A protein surface made of loop and helix poses a problem of exchange: every polar group that a binder covers gives up its water and needs a new partner, while nonpolar groups reward a close fit. The site considered here, on the C-terminal domain-containing protein of the Mg chelatase-related family from an unclassified cyanobacterium, mixed amide, charged and hydrophobic side chains along a loop and its flanking helices. The binder was a 122-residue nanobody. All structures and binding effects described below were predicted by computation, and none was measured at the bench.

Target sequence: MIEFPLPTAAARQTLWQQAIPADLNLDRQVRWARLAKLPLSGGEIMALAQTAIALAQQSDPPLLTLAHLKQSLALHQPGLAWPSQRKPPPHP

Starting nanobody: QVQLQESGGGLVQAGDSLRLSCTTSGSISSFKVMGWFRQAPGEEREFGASIASTGRTNYADSVKGRFTISRDNAKNTVYLQMNSLKAEDTAVYYCAAAKENASYWAEDYDYWGQGTQVTVSS

This is the structural model for those sequences.
Amino acid sequence: MIEFPLPTAAARQTLWQQAIPADLNLDRQVRWARLAKLPLSGGEIMALAQTAIALAQQSDPPLLTLAHLKQSLALHQPGLAWPSQRKPPPHP
Amino acid sequence: QVQLQESGGGLVQAGDSLRLSCTTSGSISSFKVMGWFRQAPGEEREFGASIASTGRTNYADSVKGRFTISRDNAKNTVYLQMNSLKAEDTAVYYCAAAKENASYWAEDYDYWGQGTQVTVSS
Repeated sequence: MIEFPLPTAAARQTLWQQAIPADLNLDRQVRWARLAKLPLSGGEIMALAQTAIALAQQSDPPLLTLAHLKQSLALHQPGLAWPSQRKPPPHP
Repeated sequence: QVQLQESGGGLVQAGDSLRLSCTTSGSISSFKVMGWFRQAPGEEREFGASIASTGRTNYADSVKGRFTISRDNAKNTVYLQMNSLKAEDTAVYYCAAAKENASYWAEDYDYWGQGTQVTVSS
């Protein structure tokens, strides 16, 4: 049971941006706004980010990918699904 | 209150070079990332290039090898050197700045300039 409210999506986006070093290369599929949709506490965001950074640093040169973030999510929050990428367009 | 002002846009011919400047009203060192985005008529604003305070740069594939982003902290200015310009480079170019990490997406950036028009005739 969470005793405090989760950070807002805007606050979570800032926390993700703060957690990932600016000099770590990011794959184009990494979007802070999408990560912000994950309903996580600040502490959970920091833990996920650290694991994802460690995975990214196994590459030469280091590159943070969506796969690293998904792997970190699966390790830290195994019941939480990754946010949907898109919906199919509706047809009449 | 942060203000960004672009300059250096204009009308050029395909194959020409152009250098854009973006001057900040405050210290440029307060931003972790600065970048350039562009928007053609009827399109969404798209990433062009970024430079981190560490000096690391990133480029969109469409401009890689032709455009160079750089910064001069003493002048509080970021530059975009655009070489081998093509008709598809025609757009309004926007300077952007972020206090935190930012990359390829406009929603990553906190501050925006008013834009400068670049038009490339074939």

Nanobody residues were numbered sequentially, without an antibody numbering scheme. At the outset, its CDR2 loop lay against target Asp23 and Asn25, while CDR3 ran along the stretch from Gln17 to Trp32. Each mutant was made from, and compared with, the best design so far, called the reference. Substitutions always refer to the nanobody.

## Tryptophan 105

Changing Trp105 to Tyr in CDR3 left predicted affinity about the same. The indole had packed on target Arg31 and hydrogen-bonded to the backbone of Val30. The phenol kept the packing and bonded to the backbone of Arg28 instead. Either polar aromatic ring apparently served, and the reference retained Trp105.

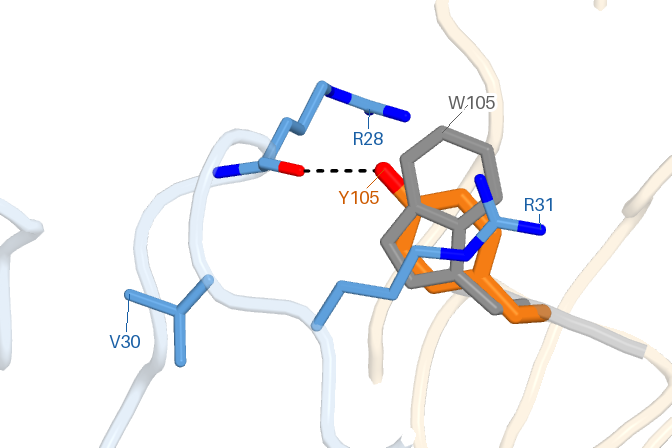
Trp105 to Tyr beside target Arg28, Val30 and Arg31, with the old side chain gray, the new one orange and target residues blue. Only one of the repeated predictions is pictured each time, with dashes for its possible hydrogen bonds; the discussion ignores those that don't recur across predictions.

## The acidic pair in CDR3

Glu107 to Gln, together with Asp108 to Asn, was strongly disfavored by the calculation. Glu107 had formed a salt bridge with target Arg31, and Asp108 had packed on Trp32 while its backbone bonded to Gln17. With both charges removed, the mutant could not be placed reliably on the target. The damage could not be assigned to either substitution alone, and neither was kept.

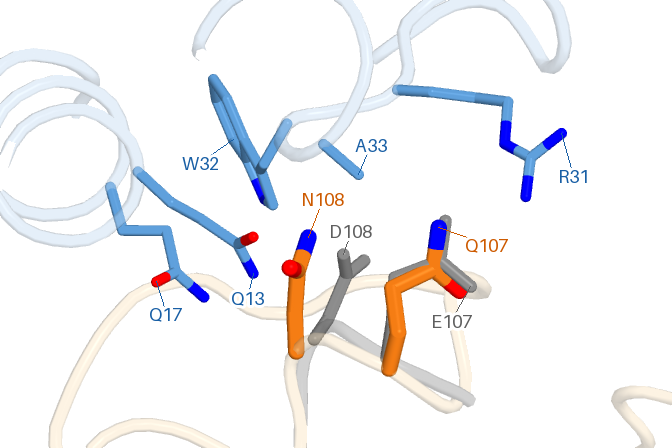
Glu107 to Gln and Asp108 to Asn, overlaid on the earlier pose, with target Gln13, Gln17, Arg31, Trp32 and Ala33.

## Asparagine 101

With Asn101 to Gln in CDR3, predicted affinity rose. Asparagine had bonded to the backbone of target Ile20 and Pro21. Glutamine, longer by a methylene, bonded to the backbone of Pro21 and Leu24, added packing on Ile20 and Leu26 to that on Gln17, Ala22 and Trp32, and paired its own main chain with that of Gln17.

The extra reach probably let the amide satisfy backbone groups further along the loop while filling space between nonpolar side chains. Although binder Glu100 and Tyr104 lost hydrogen bonds, Lys32 and Ser103 gained packing, and this mutant became the reference.

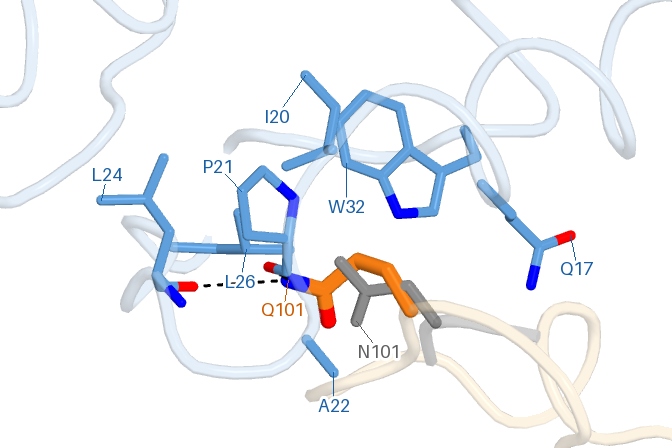
Asn101 to Gln among target Gln17, Ile20, Pro21, Ala22, Leu24, Leu26 and Trp32.

## Positions 56 and 107

Arg56 to Thr in CDR2 and Glu107 to Gln in CDR3 were together expected to hurt binding. Threonine still touched target Asp23 but no longer reached Asn25. Gln107 kept a backbone hydrogen bond to Gln13, but lost the Arg31 salt bridge and the packing on Arg31 and Ala33. The missing ion pair was a plausible cause, though it was not tested separately. The reference stood.

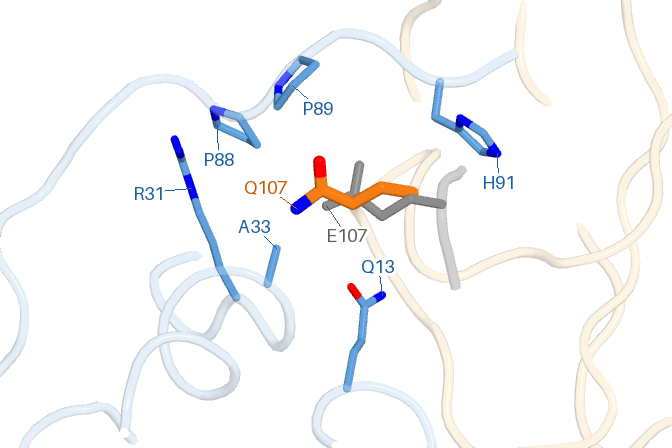
Glu107 to Gln with target Gln13, Arg31, Ala33, Pro88, Pro89 and His91.

## Asparagine 58

Asn58 to Gln in CDR2 made no clear difference to computed binding. Where asparagine had only grazed target Asn25, glutamine packed on it and bonded to the backbone of Leu26. Binder Glu107 meanwhile lost its contacts with Gln13 and Ala33, so gains and losses may have cancelled. Asn58 was retained.

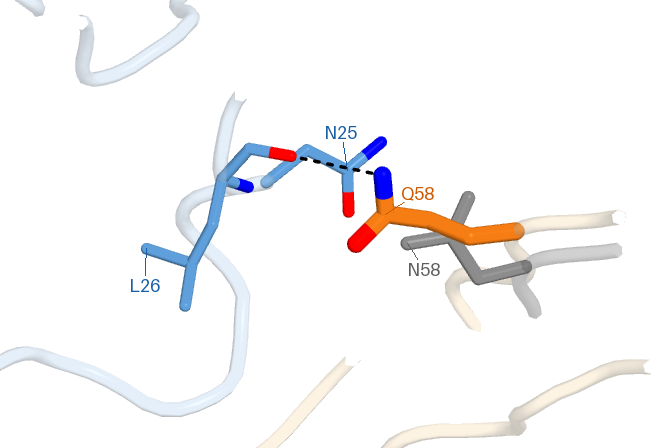
Asn58 to Gln near target Asn25 and Leu26.

## Glycine at 101

When Gln101 to Gly was introduced, the modelled interaction became much weaker. No dependable binding arrangement emerged. Glycine could supply neither the amide that bonded to the target loop nor the packing against Ile20, Leu26 and Trp32, and it may also have loosened CDR3. Gln101 stayed.

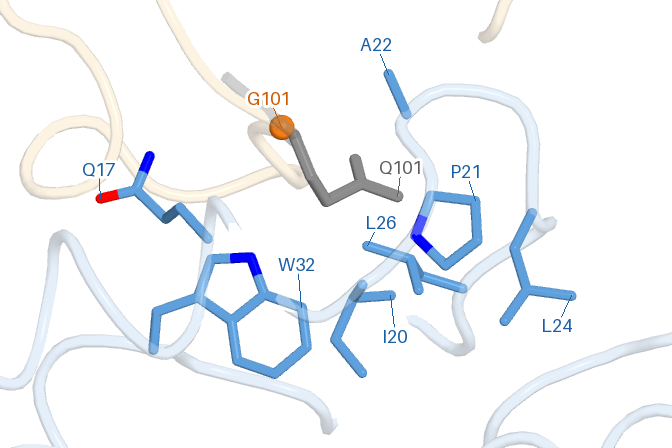
Gln101 to Gly with target Gln17, Ile20, Pro21, Ala22, Leu24, Leu26 and Trp32.

## Alanine 52

Ala52 to Thr in CDR2 was favored by the calculation. Alanine had made only glancing contact with target Ala22, whereas threonine packed on Asp23 and hydrogen-bonded to it. A compact hydroxyl side chain likely suited this acidic residue by offering a donor with little added bulk. The backbone of binder Tyr59 also gained a bond to Arg28. Thr52 joined Gln101 in the new reference.

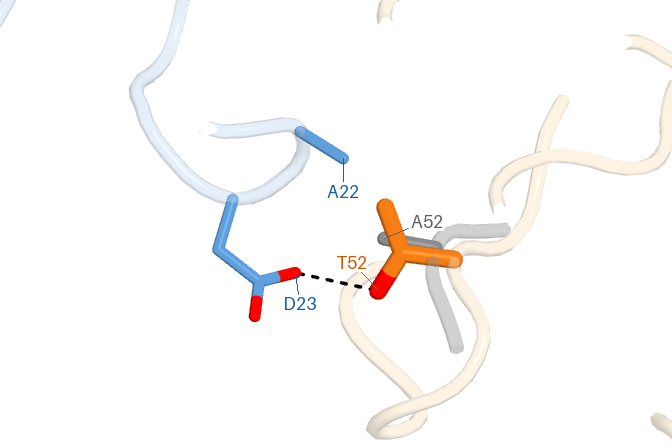
Ala52 to Thr beside target Ala22 and Asp23.

## Tyrosine at 108

Computed binding went down sharply with Asp108 to Tyr. The aspartate had bonded to target Gln17 through its backbone, and the mutant had no trustworthy docked position. Tyrosine has the same backbone groups, so that contact alone did not explain the result; added bulk or lost charge may have disturbed CDR3. The substitution was discarded.

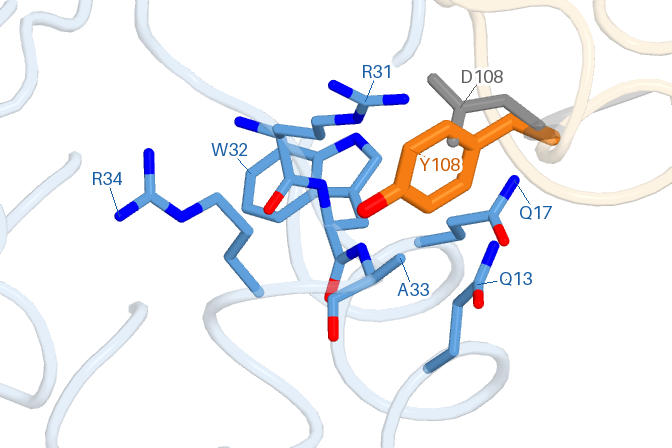
Asp108 to Tyr, overlaid on the earlier pose, with target Gln13, Gln17, Arg31, Trp32, Ala33 and Arg34.

## Alanine 102

Ala102 to Leu in CDR3 caused a large fall in predicted affinity. Alanine had scarcely met target Gln17, and leucine bonded to Trp32 only through its backbone. Binder Gln101 and Asp108 found new hydrogen bonds, but Thr52 and Thr54 both lost theirs to Asp23, and Lys32 left Ala22. The larger side chain seemed to shift the nanobody at the expense of CDR2, and Ala102 remained.

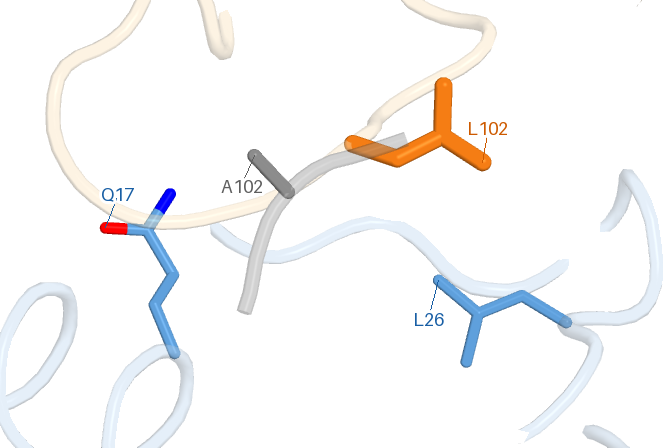
Ala102 to Leu near target Gln17 and Leu26.

## Threonine at 108

Asp108 to Thr was expected to hurt binding severely. In place of the arrangement in which the Asp108 backbone met target Gln17, the prediction offered no reliable complex. Because a small polar residue fared like tyrosine, bulk alone was an unlikely explanation. The carboxylate itself may have mattered, perhaps by supporting the shape of CDR3, and it was kept.

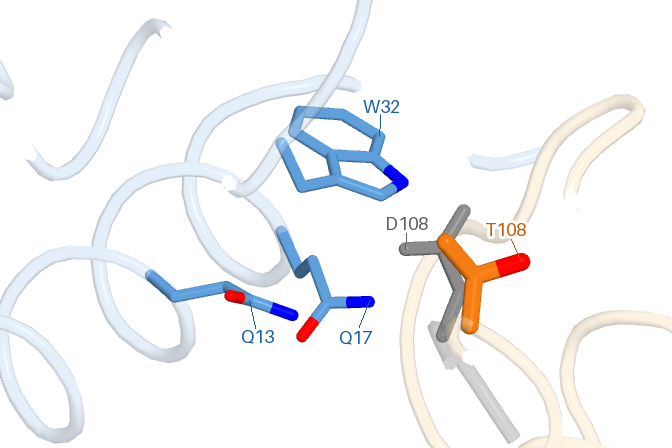
Asp108 to Thr with target Gln13, Gln17 and Trp32.

## Threonine at 101

The modelled interaction got weaker with Gln101 to Thr. Threonine bonded to the backbone of target Gln17, Ile20 and Ala22, but gave up the bonds to Pro21 and Leu24 and the packing on Leu26 and Trp32. Binder Tyr59 and Asp61 also lost hold of Arg28. A short polar side chain appeared to engage only the near part of the pocket, and the reference was unchanged.

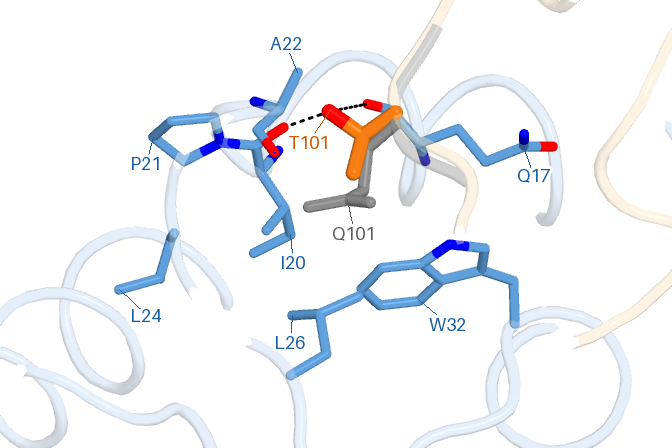
Gln101 to Thr among target Gln17, Ile20, Pro21, Ala22, Leu24, Leu26 and Trp32.

## Threonine at 58

After Asn58 to Thr, predicted affinity held roughly level. The faint contact with target Asn25 disappeared, as did the backbone bond from binder Tyr59 to Arg28. Since neither adding nor removing contacts at position 58 had mattered, it was probably peripheral. The reference kept asparagine.

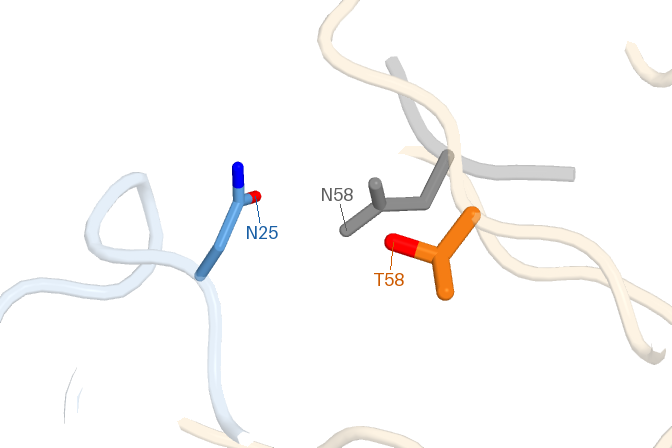
Asn58 to Thr near target Asn25.

## Methionine at 101

Gln101 to Met drove computed binding far down. Methionine, similar in length, still packed on target Ile20, Ala22 and Leu26, but lacked the amide that bonded to the backbone of Pro21 and Leu24. Binder Thr52 and Thr54 also lost their bonds to Asp23. Reach was evidently insufficient without a partner for the loop's polar backbone, and glutamine was retained.

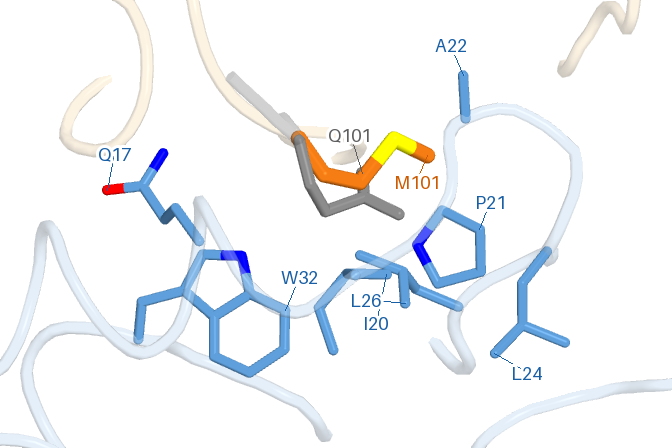
Gln101 to Met among target Gln17, Ile20, Pro21, Ala22, Leu24, Leu26 and Trp32.

## Tyrosine 104

For Tyr104 to Asp in CDR3, the calculation was strongly unfavorable. The ring had packed on target Arg28, and aspartate replaced that packing with a salt bridge to the same residue. No loss of contacts elsewhere accounted for the drop. An ion pair must repay the cost of shedding water, and here it may have been worth less than a broad aromatic face. Tyr104 stayed.

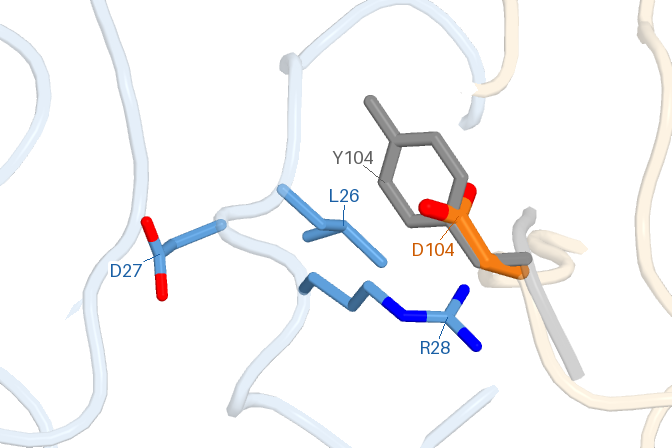
Tyr104 to Asp beside target Leu26, Asp27 and Arg28.

## Positions 52 and 101

Combining Thr52 to Asn with Gln101 to Tyr made the modelled interaction much weaker. Asn52 merely brushed target Ala22 and Asp23, and the hydrogen bonds to Asp23 from both positions 52 and 54 were gone. Tyr101 packed widely and bonded to the Leu24 backbone, but lost the bond to Pro21 and the main-chain pairing with Gln17. Either substitution could have been responsible, and both were dropped.

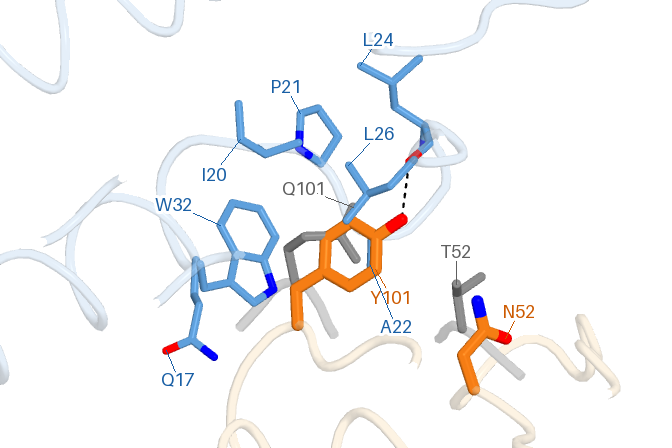
Thr52 to Asn and Gln101 to Tyr with target Gln17, Ile20, Pro21, Ala22, Leu24, Leu26 and Trp32.

## Positions 58 and 108

With Asn58 to Ser and Asp108 to Lys, predicted affinity fell steeply. The mutant found no convincing position on the target, leaving the former contacts with Asn25 and Gln17 unconfirmed. Earlier single substitutions made the charge reversal at 108 the likelier cause, although this pair did not isolate it. Neither was carried forward.

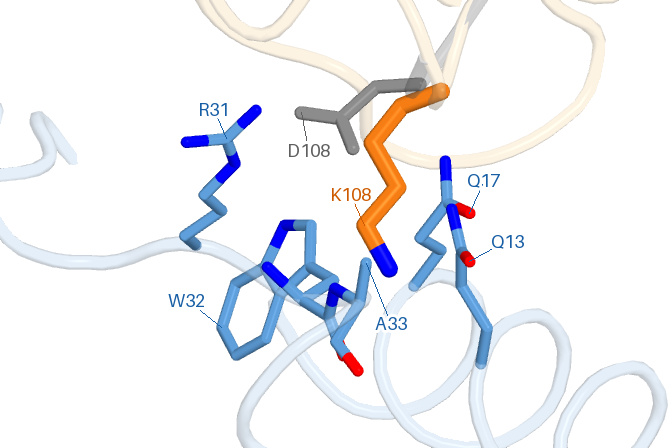
Asp108 to Lys, overlaid on the earlier pose, with target Gln13, Gln17, Arg31, Trp32 and Ala33.

## Asparagine at 101

Gln101 to Asn, which restored the starting residue alongside Thr52, was expected to hurt binding considerably. The shorter amide returned to the backbone of target Ile20 and Pro21, losing the Leu24 bond and the packing on Ile20 and Leu26. Binder Glu100 regained its bond to Gln18, while Lys32 left Ala22. This reversal supported the inference that the length of the amide side chain mattered, and Gln101 was kept.

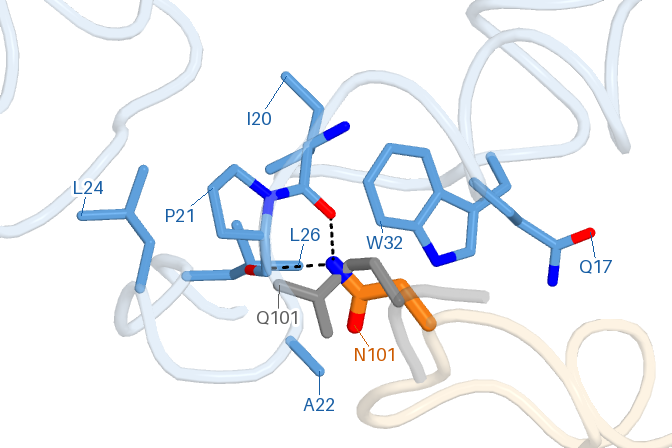
Gln101 to Asn among target Gln17, Ile20, Pro21, Ala22, Leu24, Leu26 and Trp32.

## Positions 98 and 107

Ala98 to Ser and Glu107 to Asp, both in CDR3, together raised predicted affinity. Serine came into light contact with target Gln17, where alanine had no consistent partner. Aspartate preserved the Arg31 salt bridge, the packing on Ala33 and the backbone bond to Gln13, while binder Tyr59 lost its bond to Arg28. A shorter acid might form the ion pair with less loss of freedom, but the contacts did not explain the gain or apportion it. Both substitutions entered the reference.

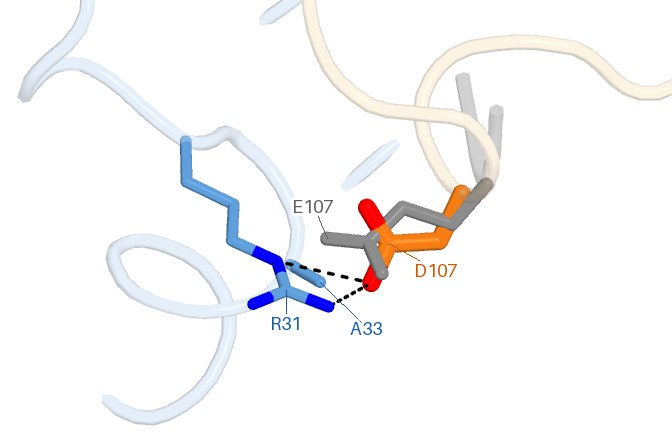
Glu107 to Asp beside target Arg31 and Ala33.

## Phenylalanine at 52

On changing Thr52 to Phe, computed binding went down markedly. The ring packed on target Ala22 but could not hydrogen-bond to Asp23, and neighboring binder Thr54 lost its bond to Asp23 too. A large nonpolar group probably displaced the polar partners of this carboxylate. Thr52 was retained.

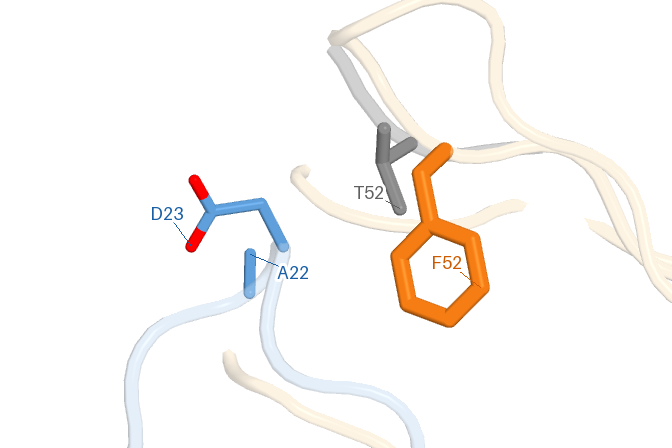
Thr52 to Phe beside target Ala22 and Asp23.

## The resulting design

The best design carried Ala52 to Thr, Ala98 to Ser, Asn101 to Gln and Glu107 to Asp. Its predicted binding was far stronger than that of the starting nanobody, and its interface was modelled with confidence.

Final sequence: QVQLQESGGGLVQAGDSLRLSCTTSGSISSFKVMGWFRQAPGEEREFGASITSTGRTNYADSVKGRFTISRDNAKNTVYLQMNSLKAEDTAVYYCAASKEQASYWADDYDYWGQGTQVTVSS

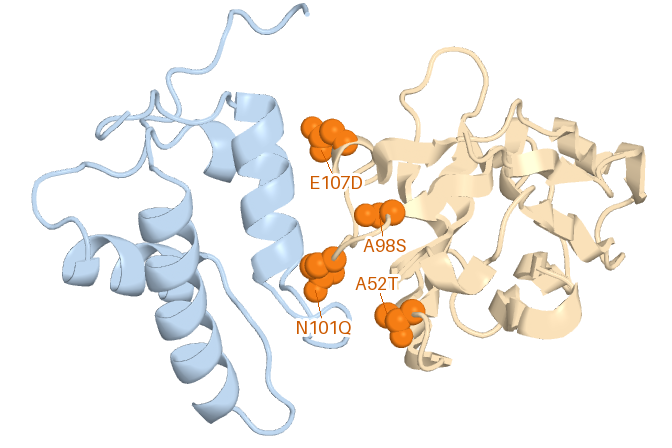
The final complex, with the target pale blue, the nanobody pale orange and side chains that differ from the start as orange spheres.

The predictions favored glutamine at binder position 101, long enough to pack among target Ile20, Leu26 and Trp32 and polar enough to bond to the backbone of Pro21 and Leu24. Target Asp23 was best met by small hydroxyl side chains, Thr52 and Thr54. Aromatic rings suited the target arginines, with Tyr104 on Arg28 and tryptophan or tyrosine at 105 on Arg31. An acid at 107 paired with Arg31, and aspartate there was favored in company with Ser98. Position 108 called for aspartate, while 58 tolerated the polar alternatives tried singly.

The calculations argued against shortening Gln101 or removing its amide, adding bulk at 52 or 102, replacing Asp108, and trading the ring of Tyr104 for an acid, even one that formed a salt bridge.